Interviewer: A lone cysteine sits on a helix in this site, near tyrosines and acidic residues. It belongs to our target, a CdiI immunity protein domain-containing protein from Paraburkholderia.

The target sequence: MKNQSTYPELGHFFRAYLNQDYDLSGDTLAEVVECYKQGTPVDAHERVLSEIERFKGEHPDLDKAFDEAYGQDCSPDLWGHTTASLLMELKQILSE

The starting nanobody, numbered sequentially rather than by an antibody scheme: EVQLLESGGGLVQPGGSLRLSCAASGRTENILIMAWFRQAPGKERELVSEINRRGETYYADSVKGRFTISRDNSKNTLYLQMNSLKPEDTAVYYCNAIAREYGKLMPYWGQGTLVTVSS

This is the structural model for those sequences.
């Protein structure tokens, strides 16, 4: 797997919070992000935002890169999203 | 709810070893994943290692091959075995858990335990 350590905060987010093994069927994306925000300091939120932008900029085939890095943890279509729309929504919630 | 209490920190020389413990109490059956974070003086808190319910682990590149995370479910205790310690490992180490309570994810943190690596 190419290299969750390049995006350490983003990797942690998908492994620990937005993980498909957690039975999140009753949760909204905002509720999951709120748990992340309660569990991490503000500077980590800024790093996740920066890592999302880096991920998008460094990978022209965003769907393939996301699936390779995080597909075991998170499937965007389960949230009604594409990869791009999921990442945009996460940025919006984290910035609020 | 879950309470986390770290122990095992101390002063150690470079090349030495320490084993950190994090005793979890309360509704520990709801814990989904546990982790160690650390914060060095003047630096941001950073992820060190994680372990989920299936025993799958993650390590930051800076500690791979030197640190081992493990969990003893019978004692509800998370461990971090730290070998080949370096001065840059000096930090307060925090235990973290994510639990699912009443259909909601809840984050929990311990108070921290200080590790100092110095000659």
């Amino acid at each position: 797997m190419k290299n969750q350590s390049t995006y350490p905060e983003l990797g942690h987010f998908f492994r620990a919070y937005l993980n498909q093994d957690y039975d999140l069927s009753g949760d909204t994306l905002a509720e999951v992000v709120e748990c992340y925000k309660q569990g991490t300091p503000v500077d980590a939120h800024e790093r996740v935002l920066s890592e999302i932008e880096r991920f998008k900029g460094e990978h022209p085939d965003l769907d393939k890169a996301f699936d390779e890095a995080y597909g075991q943890d998170c499937s965007p279509d389960l949230w009604g999203h594409t990869t791009a729309s999921l990442l945009m929504e996460l940025k919006q919630i984290l910035s609020e | 709810e879950v309470q986390l209490l770290e122990s095992g920190g101390g002063l150690v020389q470079p090349g030495g070893s320490l084993r950190l413990s994090c005793a979890a109490s309360g509704r520990t059956e709801n814990i989904l994943i546990m982790a160690w974070f650390r914060q060095a003086p003047g630096k941001e808190r950073e992820l060190v290692s994680e372990i989920n319910r299936r025993g799958e682990t993650y390590y930051a590149d800076s500690v791979k091959g030197r640190f081992t995370i493990s969990r003893d479910n019978s004692k509800n205790t998370l461990y971090l075995q730290m070998n080949s310690l370096k001065p840059e490992d000096t930090a307060v180490y925090y235990c973290n858990a994510i639990a699912r309570e009443y259909g909601k994810l809840m984050p929990y943190w311990g108070q921290g335990t200080l590790v100092t690596v110095s000659s």

How should I read the results?

Designer: Every structure and every effect on binding is computed, not measured. Mutations are always in the binder.

Interviewer: If T57->I + Y58->F + I98->V were the only difference from the start, would binding stay the same?

Designer: No, it is predicted to decrease. Position 57 has no stable contact either way, while F58 and V98 still meet the target's R15 and Y17. Binder P107 and W109 lose packing with target Q38 and G39, but no single mutation can be blamed.

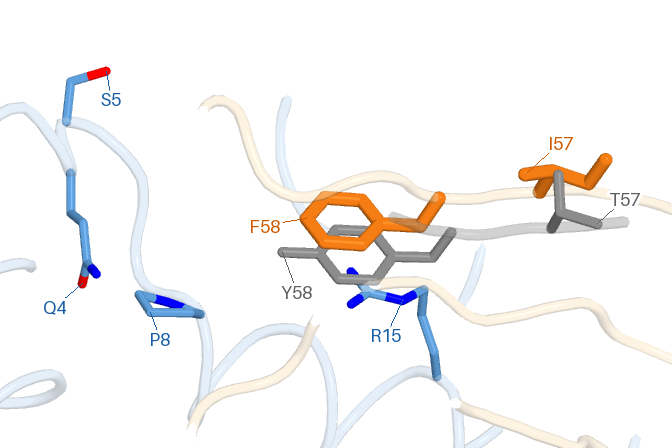
Y58->F and T57->I with target Q4, S5, P8 and R15, showing old side chains in gray, new ones in orange and target residues in blue. Each close-up shows one of several predicted models, with close polar atoms joined by dashes; the description keeps to bonds found in a majority of the models.

Interviewer: What happens to affinity with G103->K + K104->L + L105->P in CDR3?

Designer: Predicted affinity rises, making this the current lead. K104 had no stable partner, whereas L104 lies against the target's D27, E31 and C35. P105 trades target L24, V32 and C35 for Y17 and Y22, and K103 grazes an acidic loop. The new packing plausibly outweighs binder R100's lost salt bridge to D27, though the mutations share the credit.

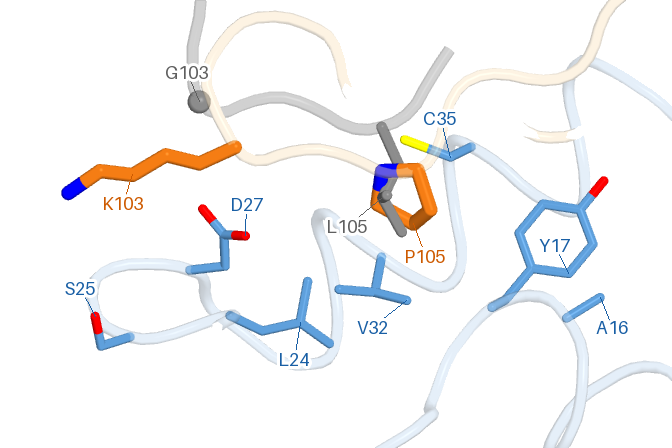
L105->P and G103->K with target Y17, L24, D27, V32 and C35.

Interviewer: I need something at least as good as the current lead. Does P107->G clear that bar?

Designer: No, it is predicted to fall short. This CDR3 proline rests against the target's Y17 and G39, while glycine only brushes Y17. Removing the ring probably costs both packing and rigidity.

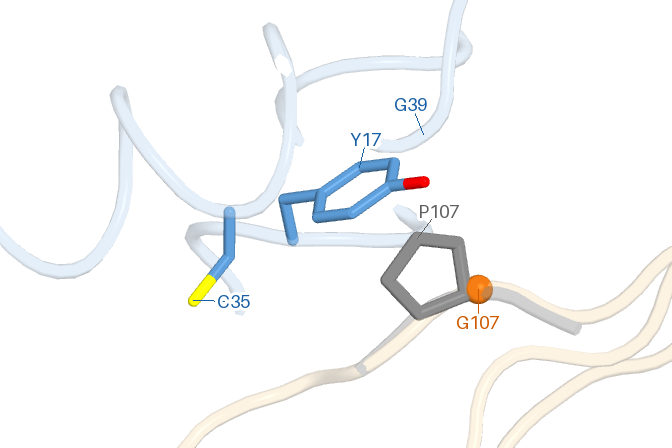
P107->G with target Y17, C35 and G39.

Interviewer: Is Y58->F + I98->L + L104->W an improvement or a regression?

Designer: A large predicted regression. The old residues met the target's Q4 and R15, Y17, and the C35 patch, respectively. The variant has no reliable placement, so contacts cannot explain the loss.

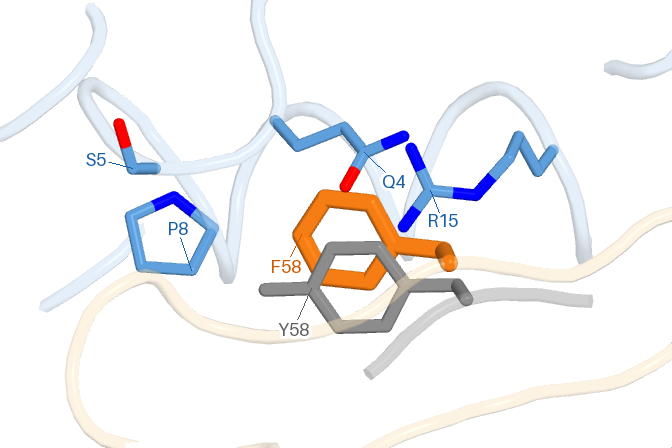
Y58->F with target Q4, S5, P8 and R15.

Interviewer: With only Y58->D + R100->Y changed, would binding stay the same?

Designer: Yes, about the same in the prediction, so the current lead stays. In CDR2, D58 keeps the target's Q4 and R15 and adds a salt bridge to R15. Y100 retains target D23 and hydrogen-bonds to its backbone. The added bonds bring no clear net gain.

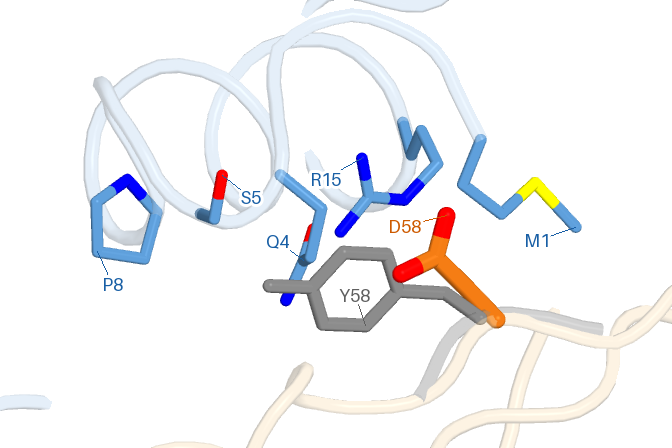
Y58->D with target M1, Q4, S5, P8 and R15.

Interviewer: How does affinity respond to R54->H + L104->R + M106->S?

Designer: It is predicted to fall sharply. Position 54 loses its salt bridge to the target's D21, and shortening M106 nearly removes its contact with target C35. R104 gains salt bridges to target D27 and E31, yet these don't rescue the combination.

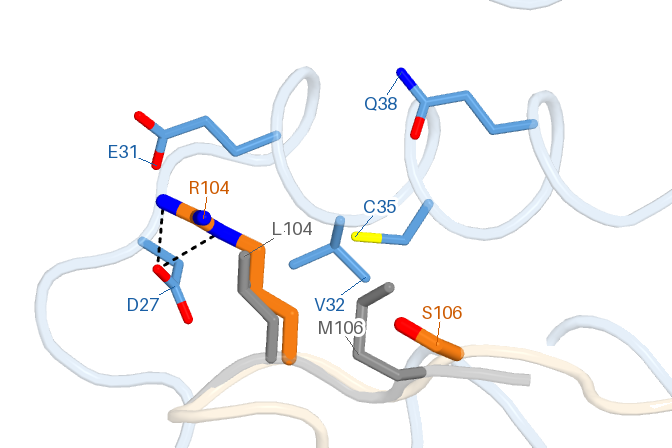
L104->R and M106->S with target D27, E31, V32, C35 and Q38.

Interviewer: Does R54->N + Y58->M + I98->R measure up to the current lead?

Designer: No, it is predicted to fall far short, with no trustworthy docking. Asparagine cannot form the salt bridge to target D21, and arginine brings charge where isoleucine met target Y17, but either explanation is conjecture.

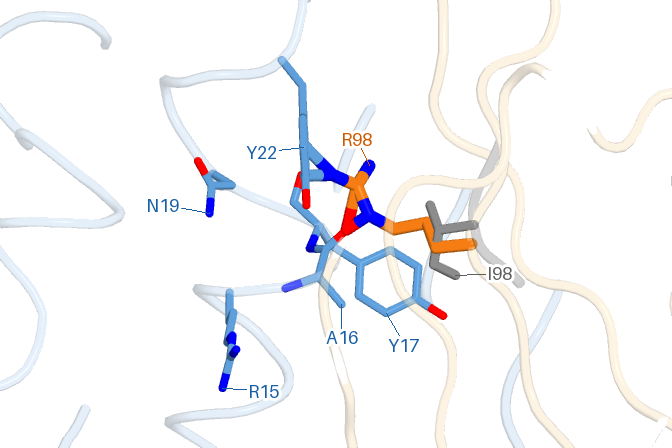
I98->R with target R15, A16, Y17, N19 and Y22.

Interviewer: Is Y58->F + L104->R a step forward or back?

Designer: A long step back, as modelled. F58 adds the target's S5 and P8 to its contacts, and R104 again pairs with target D27 and E31. Both variants with R104 fare badly, which suggests that matching charges cannot replace leucine's fit, though neither isolates it.

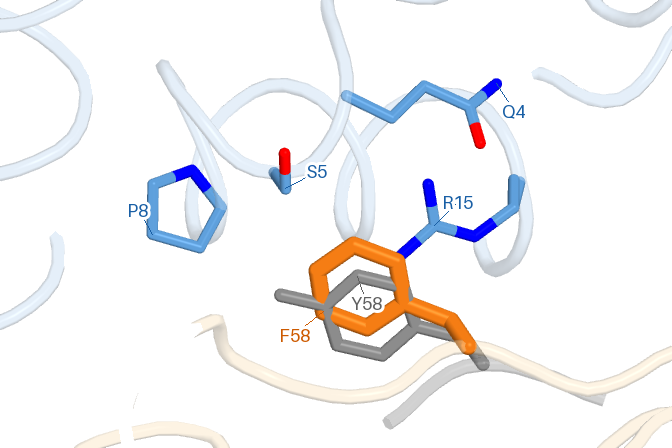
Y58->F with target Q4, S5, P8 and R15.

Interviewer: Would L104->F alone leave binding unchanged?

Designer: No, predicted binding drops steeply. Phenylalanine keeps leucine's partners and also reaches the target's V32, while binder K103 gains a salt bridge to target D27. The contacts don't explain the drop; perhaps the flat ring is the wrong shape.

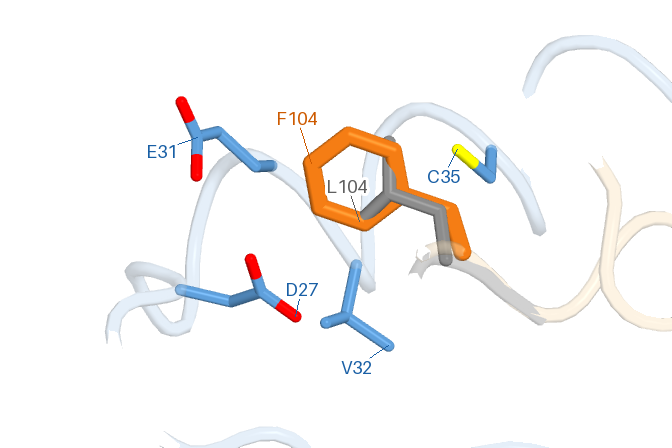
L104->F with target D27, E31, V32 and C35.

Interviewer: What does E50->Y + R54->K + Y58->L in CDR2 do to affinity?

Designer: Computed affinity falls heavily, and the binding position becomes uncertain. E50 hydrogen-bonded to the target's H12 and formed a salt bridge with R15. Tyrosine lacks that charge, a plausible cost, but the contacts with target D21 and Q4 are also at stake.

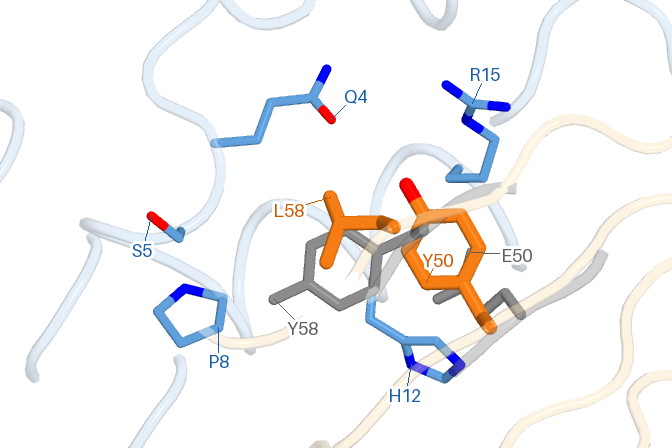
E50->Y and Y58->L with target Q4, S5, P8, H12 and R15.

Interviewer: Does E50->D + L104->S + P107->F at least match the current lead?

Designer: No, it is predicted to fall far below it, without a dependable complex to inspect. Aspartate may be too short for the target's H12 and R15, serine too small for the C35 patch, or phenylalanine too bulky beside G39.

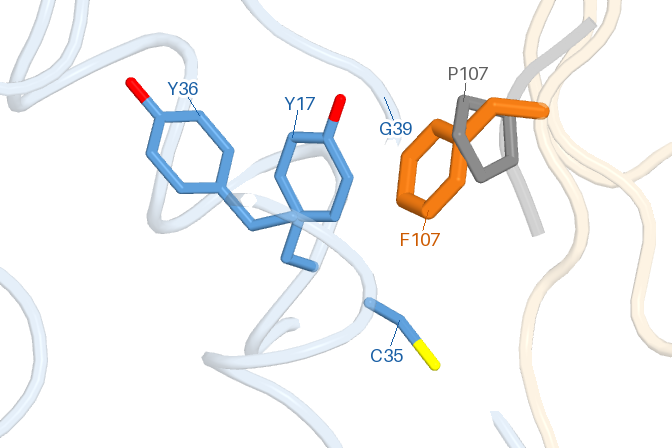
P107->F with target Y17, C35, Y36 and G39.

Interviewer: Is R100->T an improvement or a regression?

Designer: A predicted improvement, and it becomes the current lead. R100 leaned on the target's D23, whereas T100 has no lasting target contact. Binder K103 now forms a salt bridge with D23, and P105 reaches target L24. A smaller residue may simply give its CDR3 neighbours room.

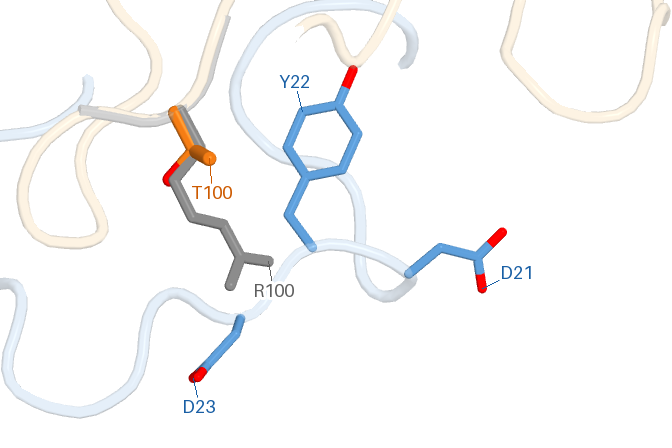
R100->T with target D21, Y22 and D23.

Interviewer: If L104->V were the only change, would binding hold?

Designer: No, it is expected to decrease greatly. Valine keeps the target's C35 but loses D27 and E31. Binder K103 also loses a hydrogen bond to target S25, and P105 leaves C35. Since phenylalanine also scores poorly, this spot seems to need leucine's particular length and shape.

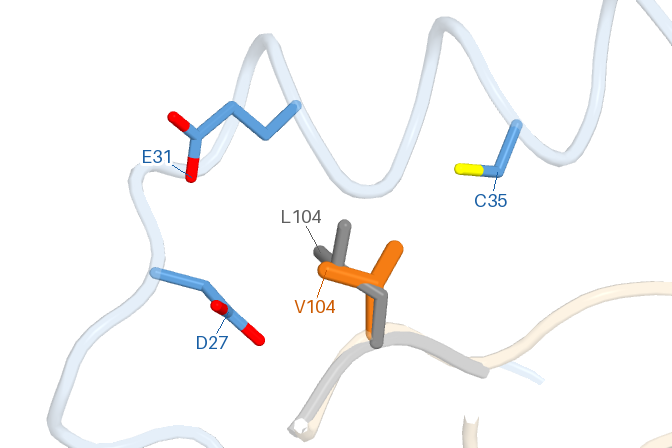
L104->V with target D27, E31 and C35.

Interviewer: What happens to affinity with I98->Q + P105->V + P107->Y?

Designer: It plunges in the prediction, and no convincing pose emerges. These CDR3 residues covered the target's Y17, L24, C35 and G39. Replacing both prolines may loosen the loop, but the effects cannot be separated.

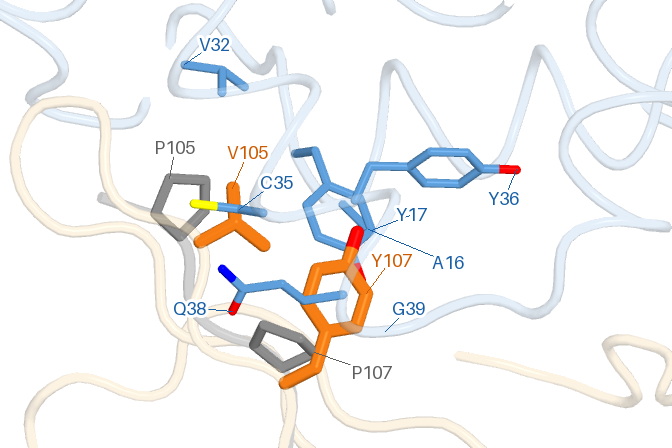
P105->V and P107->Y, laid onto the earlier design's pose, with target A16, Y17, C35, Q38 and G39.

Interviewer: Is P105->N at least as good as the current lead?

Designer: No, it is predicted to be far worse. Asparagine hydrogen-bonds to the backbone of target A16 and touches S25, but abandons Y17, L24 and C35. Binder K103 loses its bonds to target D23 and S25, suggesting that proline also positions its neighbours.

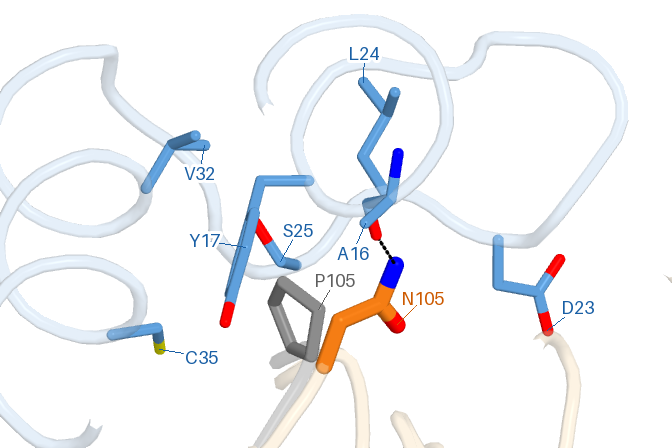
P105->N with target A16, Y17, L24, S25 and C35.

Interviewer: Is P105->L a gain or a loss?

Designer: A large predicted loss. Leucine keeps proline's partners and adds the target's Y22. However, binder K103 loses its salt bridge to target D23, and L104 leaves D27 and E31. Hydrophobicity alone seems insufficient; proline's constrained backbone probably shapes the loop.

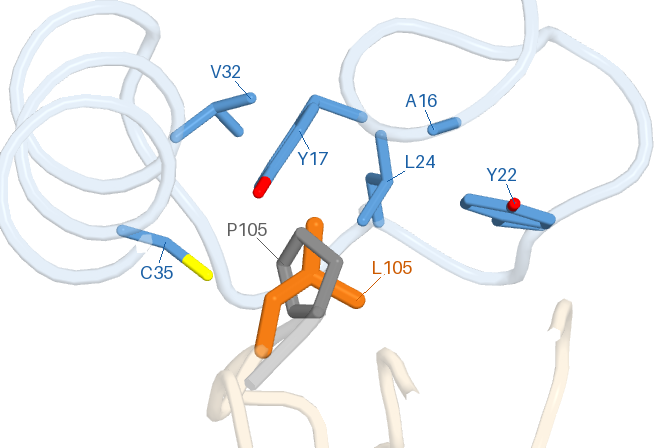
P105->L with target Y17, Y22, L24 and C35.

Interviewer: Would I33->L + R54->H leave binding the same?

Designer: No, it is predicted to increase, and both mutations are kept. In CDR1, L33 retains the target's A16 but releases R15. H54 swaps a salt bridge to target D21 for packing and a hydrogen bond, while binder R53 takes over the salt bridge and bonds to D21's backbone. That handover may explain the gain, but neither mutation is isolated, and H54 made no stable contact in its earlier combination.

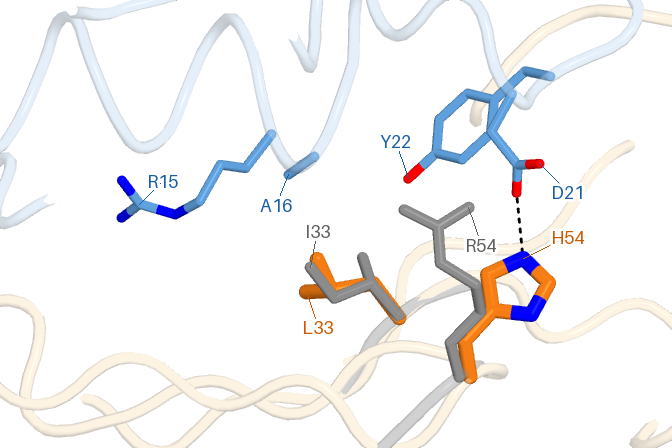
I33->L and R54->H with target R15, A16, D21 and Y22.

Interviewer: Which design comes out best overall?

Designer: That one, carrying I33->L + R54->H + R100->T + G103->K + K104->L + L105->P. Its modelled interface is confident, and it is predicted to bind far better than the start.

Its sequence: EVQLLESGGGLVQPGGSLRLSCAASGRTENILLMAWFRQAPGKERELVSEINRHGETYYADSVKGRFTISRDNSKNTLYLQMNSLKPEDTAVYYCNAIATEYKLPMPYWGQGTLVTVSS

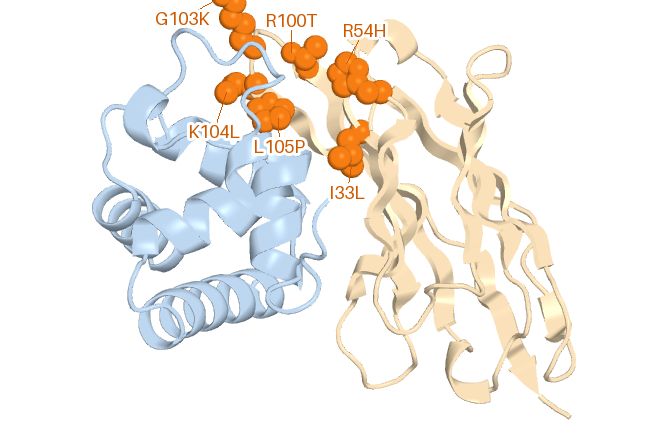
The final complex, with the target pale blue, the binder pale orange and side chains differing from the start as orange spheres.

Interviewer: What does this target want from a binder?

Designer: The predictions favor a precisely shaped CDR3: leucine at 104 against the target's D27, E31 and C35, proline at 105 against Y17, Y22, L24 and C35, and proline at 107 near G39. They favor a small threonine at 100, leaving K103 to pair with target D23.

Around that, the best design holds target H12 and R15 with acidic E50, D21 with R53 and H54, and A16 and Y17 with aliphatic L33 and I98, although none of these positions is varied alone. Position 58 accepts tyrosine or, alongside Y100, aspartate.

The predictions argue against replacing either proline, resizing L104, or trading close packing for extra salt bridges.